# Minibinder variants against a DUF1971 domain-containing protein

Target, a DUF1971 domain-containing protein from Alcaligenaceae: MSEKMRDEPSPPSGQSLPNLTDTLPAGIKPYSVSPVFTPDNLPEALKTAHTVKAGTWGLLKVQSGALRYVRDSVPHAEVVLTAGQQVVIEPQVQHHVAFESPGSFQITFCRADA

Starting minibinder, 71 residues: MTERELELILLKLATEVAKEIPEGAPELKTALFQLMDFYLPYANPDEQDKTIREFKKYLKKLKKRIKKAKQ

Here is the predicted structure of the unmutated complex.
């Protein structure tokens, strides 16, 4: 088998968690980019369970440090992301983040073309 | 309220702040648009009161920067 050391925690990319993905659906295009967030400017909307509106997706990409992304809706899911890793924020699904170590991330908001 | 009504509230609040931004500080206009770019996707009516309150807090921070730029 190819990953004997892989009995340990896998990287949180791909579809290893049933309700978290790192790839947007086809036809979902970027339209807006958030500021770069760090522990110093993290908005309250991301610290407690919040939702993006219907029809809007987010692509959260971590630039440095370690960020925990939590899906608060049933079924619950979590992933810790490090530099270069990303996760999809789903429309109307409750989520929040927490820094596990200091760093930065940015969200690209996306939607279907009108 | 509806999603559109909530978005219009956020836009109206931002428009009033934009009127205060001096011509010589285009970075403050950029900061306002970046704030809108973050909060409009989170304008979910199910969380409307929280969203409006948080948005107003960030607008207040921007207003302090605007006041400093006018000096």

The site combined a largely nonpolar target patch (P35, F37, P43, A45, L46 and F109) with a more polar loop, H50 to K53. Binder helix 2 lay across both, with F38 on the patch and Y42 against the loop, hydrogen-bonded to target H95. All structures and binding effects here, however plausible, were computed rather than measured.

## 1. N44S

Weaker binding was computed for N44S. In the baseline, this binder loop asparagine hydrogen-bonded to target T51. Serine may have been too short to reach, but the variant had no reliable pose to check. N44 stayed.

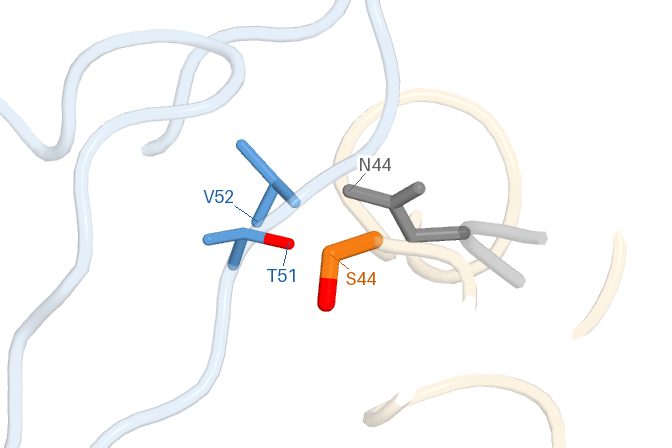
N44S laid onto the baseline pose near target T51 and V52, with the old side chain gray, the new one orange and target residues blue. Only one of the repeated predictions is pictured each time, with dashes for its possible hydrogen bonds; some don't hold up in repeat predictions, and the text doesn't count them.

## 2. F38L and N44M

With F38L and N44M, the binder ended up binding worse in the prediction and could not be placed with confidence. The pair removed an aromatic ring from target F37, P43, A45 and L46, and an amide from target T51. Either loss could have mattered, and both mutations were dropped.

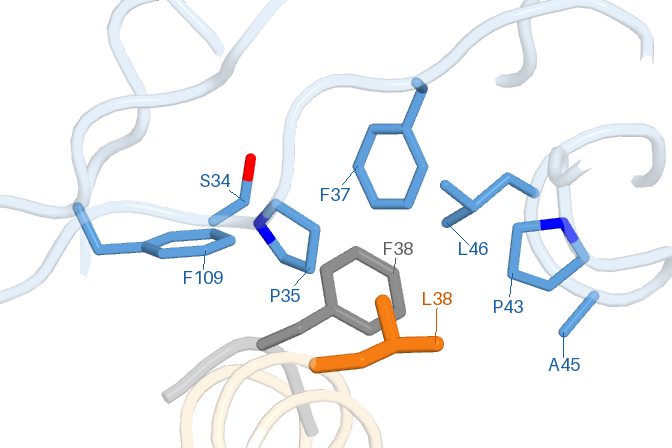
F38L with target S34, P35, F37, P43, A45, L46 and F109.

## 3. F38R

The predicted effect of F38R on affinity was detrimental. No dependable pose emerged, but a charged, flexible arginine probably suited the nonpolar patch less than phenylalanine had. The baseline stood.

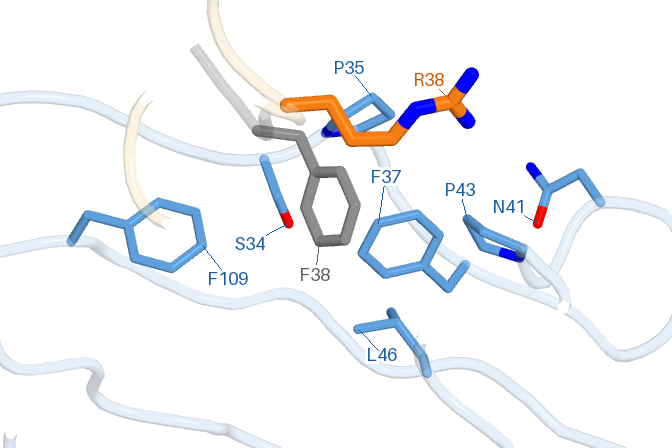
F38R with target S34, P35, F37, N41, P43, L46 and F109.

## 4. K50H

Computed binding was essentially unaltered by K50H. The helix 3 lysine had rested against target H50, whereas the histidine found no lasting partner. Binder N44 and E47 lost their hydrogen bonds to target T51, perhaps offset by added packing from binder Q34 and Y42. The mutation was not kept.

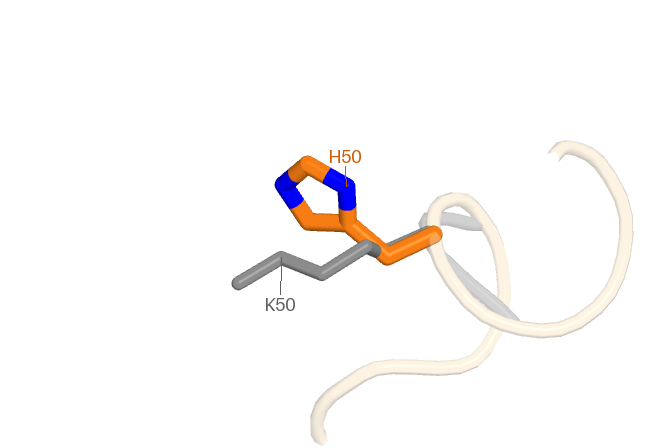
K50H, with the old binder laid onto the new pose.

## 5. D37L

As for D37L, the modelled binder ended up binding worse. The helix 2 aspartate had only grazed target S32, V33 and F109, and the variant's placement was uncertain, so contacts did not explain the loss. D37 stayed.

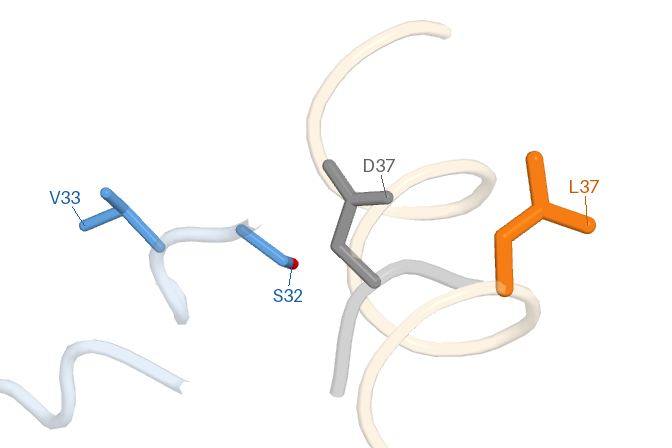
D37L laid onto the baseline pose near target S32 and V33.

## 6. A31E and E47L

The predicted effect of A31E with E47L was beneficial. Binder position 31, in helix 2, had no stable target contact before or after. Loop position 47 exchanged hydrogen bonds to target T51 for leucine packing against target H50. Elsewhere, binder D37 gained a hydrogen bond to target S32, and binder P41 and Y42 reached target T56 and L46, respectively. Neither mutation could be credited alone, and both entered the baseline.

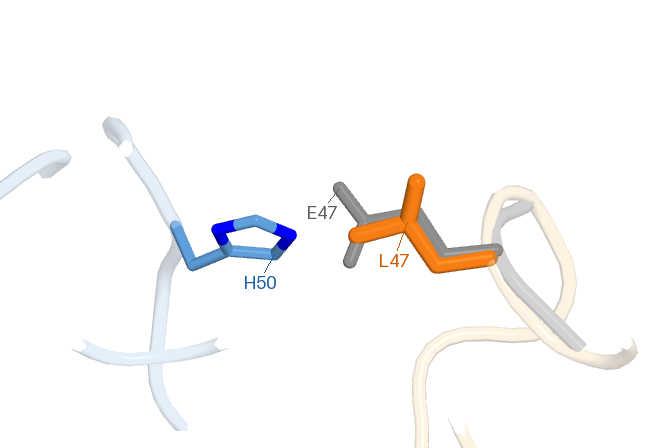
E47L beside target H50, with the old binder laid onto the new pose.

## 7. F38I

Much weaker binding was computed for F38I. The phenylalanine had spanned target S34, F37, P43, A45, L46 and F109, while the variant gave no trustworthy pose. Hydrophobicity alone apparently could not replace a broad, flat ring. F38 stayed.

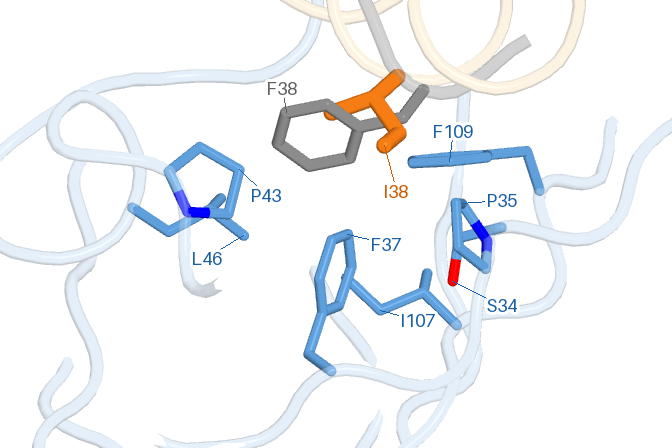
F38I with target S34, P35, F37, P43, L46, I107 and F109.

## 8. Q34L

With Q34L, the binder was predicted to bind worse. The helix 2 glutamine had lain along target V33, S34 and P35. Leucine lost the serine contact, and binder F38 slipped off target A45. A polar amide may have suited this stretch better, and Q34 was retained.

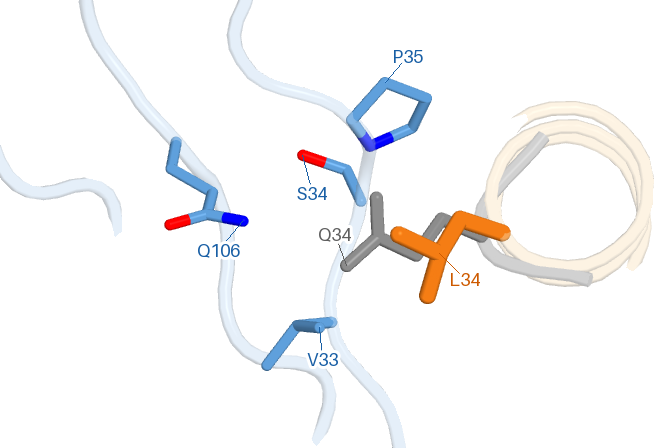
Q34L with target V33, S34, P35 and Q106.

## 9. Q34V

The expected effect of Q34V on affinity was strongly detrimental, and the pose was unresolved. Valine is short and branches at its β-carbon, so it may have both fallen short of target V33 to P35 and destabilized helix 2. The baseline stood.

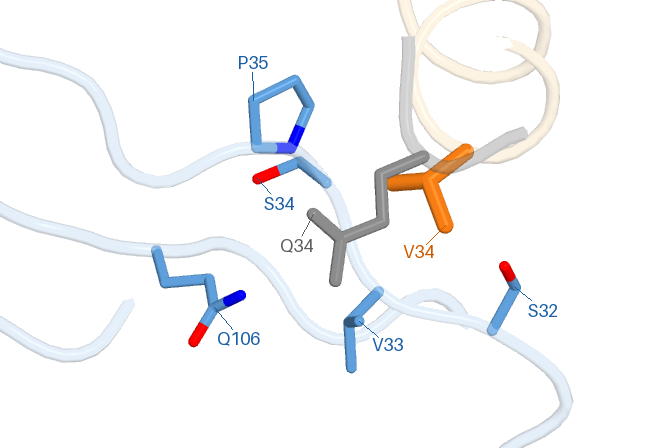
Q34V laid onto the baseline pose near target S32, V33, S34, P35 and Q106.

## 10. D37M

Computed binding was far weaker for D37M, with no reliable placement. In this baseline the aspartate hydrogen-bonded to target S32, a role methionine would fill poorly. Together with step 5, this suggested a preference for a short polar side chain. D37 stayed.

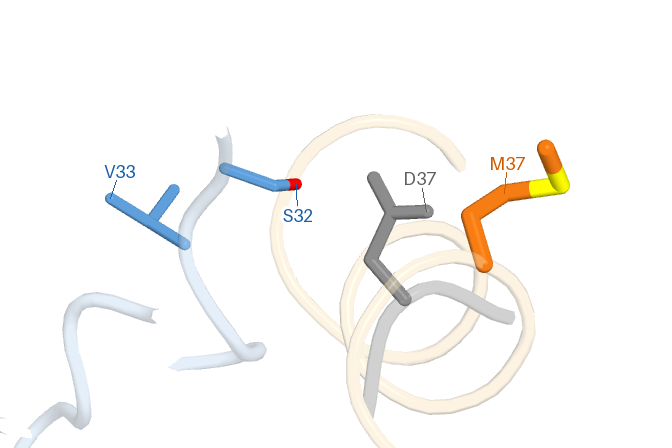
D37M laid onto the baseline pose near target S32 and V33.

## 11. L59I

As for L59I, the modelled binder ended up binding better. Neither side chain at this helix 3 position held a target contact, although binder E3 gained a salt bridge to target K53. A shift in helix packing was possible, but direct contacts offered no explanation. I59 joined the baseline.

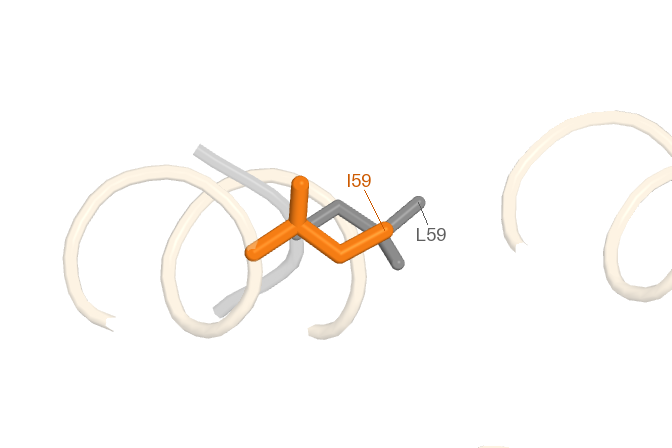
Close-up of L59I.

## 12. F38G

The predicted effect of F38G was severely detrimental, leaving no convincing pose. Glycine removed the whole side chain that had covered the target's nonpolar patch, and probably loosened helix 2 as well. The mutation was dropped.

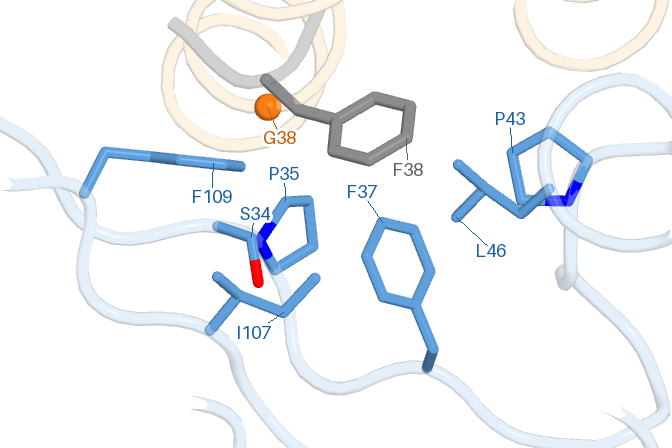
F38G with target S34, P35, F37, P43, L46, I107 and F109.

## 13. P41A

Much tighter binding was computed for P41A. Alanine kept the backbone hydrogen bond to target K53 and the packing against target F109, but lost touch with target T56. Binder N44 gained a hydrogen bond to the backbone of target T51. Removing proline's rigid ring may have let the end of helix 2 settle against the target loop. A41 was carried forward.

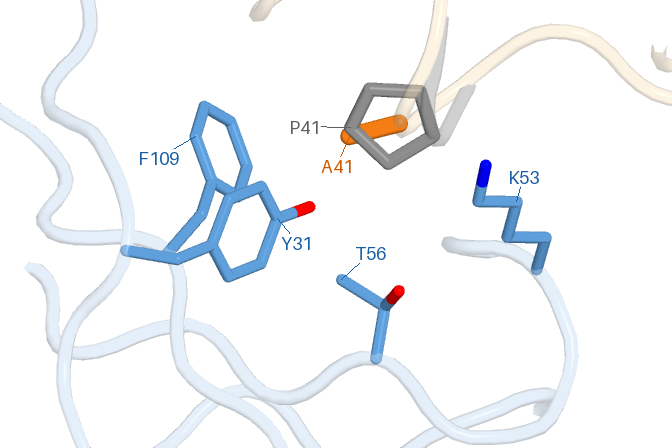
P41A with target Y31, K53, T56 and F109.

## 14. A41V

With A41V, the binder was predicted to bind about as well as before. Valine kept alanine's contacts and added target V52 and T56, but binder N44 lost its new hydrogen bond, among other changes. This suggested that the previous gain came from removing proline more than from alanine's small size. A41 stayed.

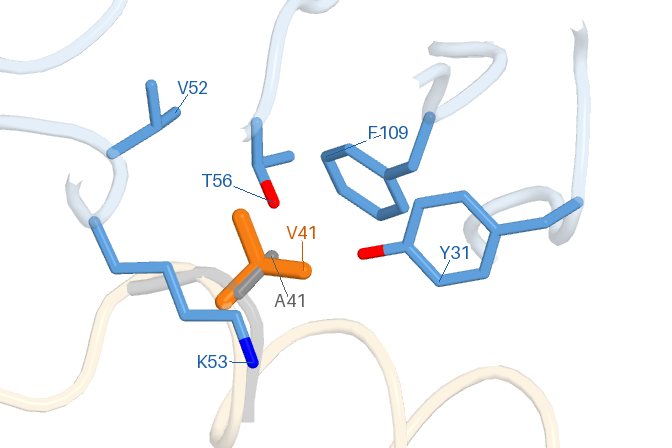
A41V with target Y31, V52, K53, T56 and F109.

## 15. L40E

No appreciable effect on affinity was expected from L40E. Like leucine, the helix 2 glutamate only brushed target K53, forming no salt bridge despite their opposite charges. Binder L47 also lost contact with target H50. The baseline was unchanged.

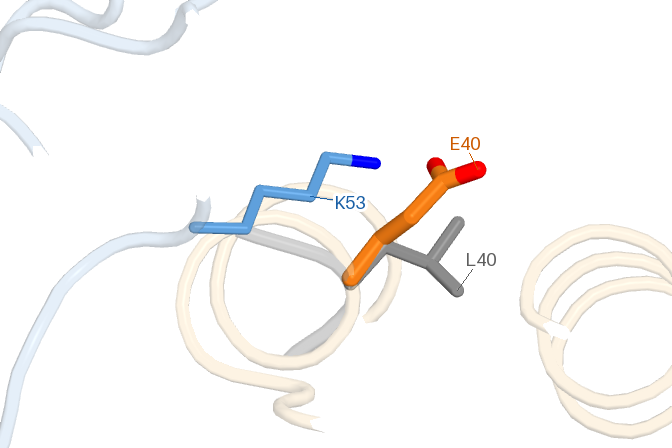
L40E beside target K53.

## 16. Q34I

Far weaker binding was computed for Q34I. Isoleucine still touched target V33, S34 and P35, but binder E31 and L35 lost their baseline contacts with target P35, and binder E3 lost its salt bridge. Both isoleucine and valine cost more than leucine had, pointing to β-branching as a likely liability here. Q34 stayed.

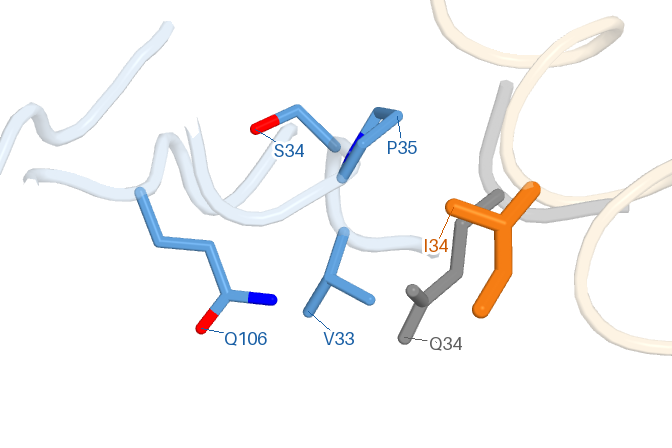
Q34I with target V33, S34, P35 and Q106.

## 17. E7Y and L40F

As for E7Y with L40F, the modelled binder ended up binding about as well as before. In helix 1, tyrosine gave up glutamate's marginal contact with target K53. Binder F40 leaned against that lysine and hydrogen-bonded to it through the backbone. The added contacts brought no net gain, though opposing effects could not be excluded. Neither mutation was kept.

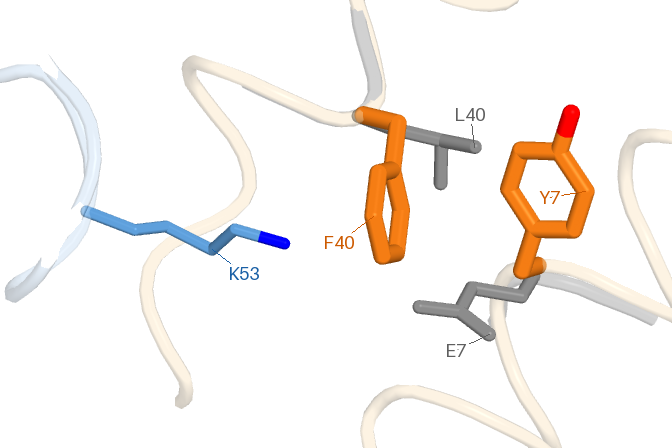
L40F and E7Y beside target K53.

## 18. L35M

The predicted effect of L35M on affinity was beneficial. The helix 2 leucine had touched only target P35, whereas methionine also reached target F37 and P43. Its longer, flexible chain probably fitted further onto the nonpolar patch. Binder L40 gained a backbone hydrogen bond to target K53, and binder N44 packed against the same lysine. M35 entered the baseline.

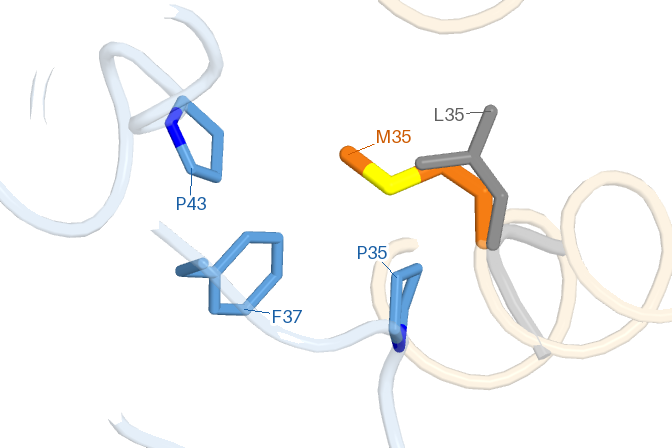
L35M with target P35, F37 and P43.

## Final design

The best design carried A31E, L35M, P41A, E47L and L59I. It was predicted to bind far better than the start, with a confidently modelled interface.

Final sequence: MTERELELILLKLATEVAKEIPEGAPELKTELFQMMDFYLAYANPDLQDKTIREFKKYIKKLKKRIKKAKQ

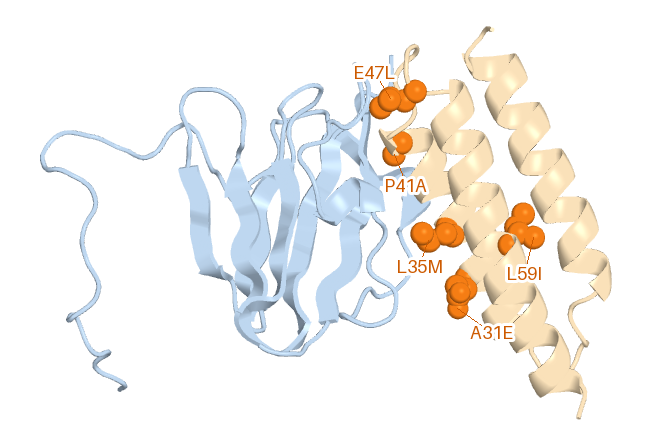
The whole final complex, with the target pale blue, the binder pale orange and side chains that differ from the start as orange spheres.

## What this target wants from a binder

The predictions favored an interface carried by binder helix 2. On the target's nonpolar patch, they preferred aromatic F38 with flexible, hydrophobic M35 beside it. Along target S32 to P35, they preferred the binder's polar Q34 and D37. At binder position 41, alanine or valine served, with the backbone bonded to target K53. Binder N44 supplied an amide for target T51, and binder Y42 bonded to target H95, although that tyrosine was never varied. Binder I59 helped without a steady contact, while E31 and L47 were tested only as a pair.

The predictions argued against aliphatic, charged or absent side chains at binder position 38, proline at 41, serine at 44, and hydrophobic replacements at 34 or 37, especially β-branched ones at 34.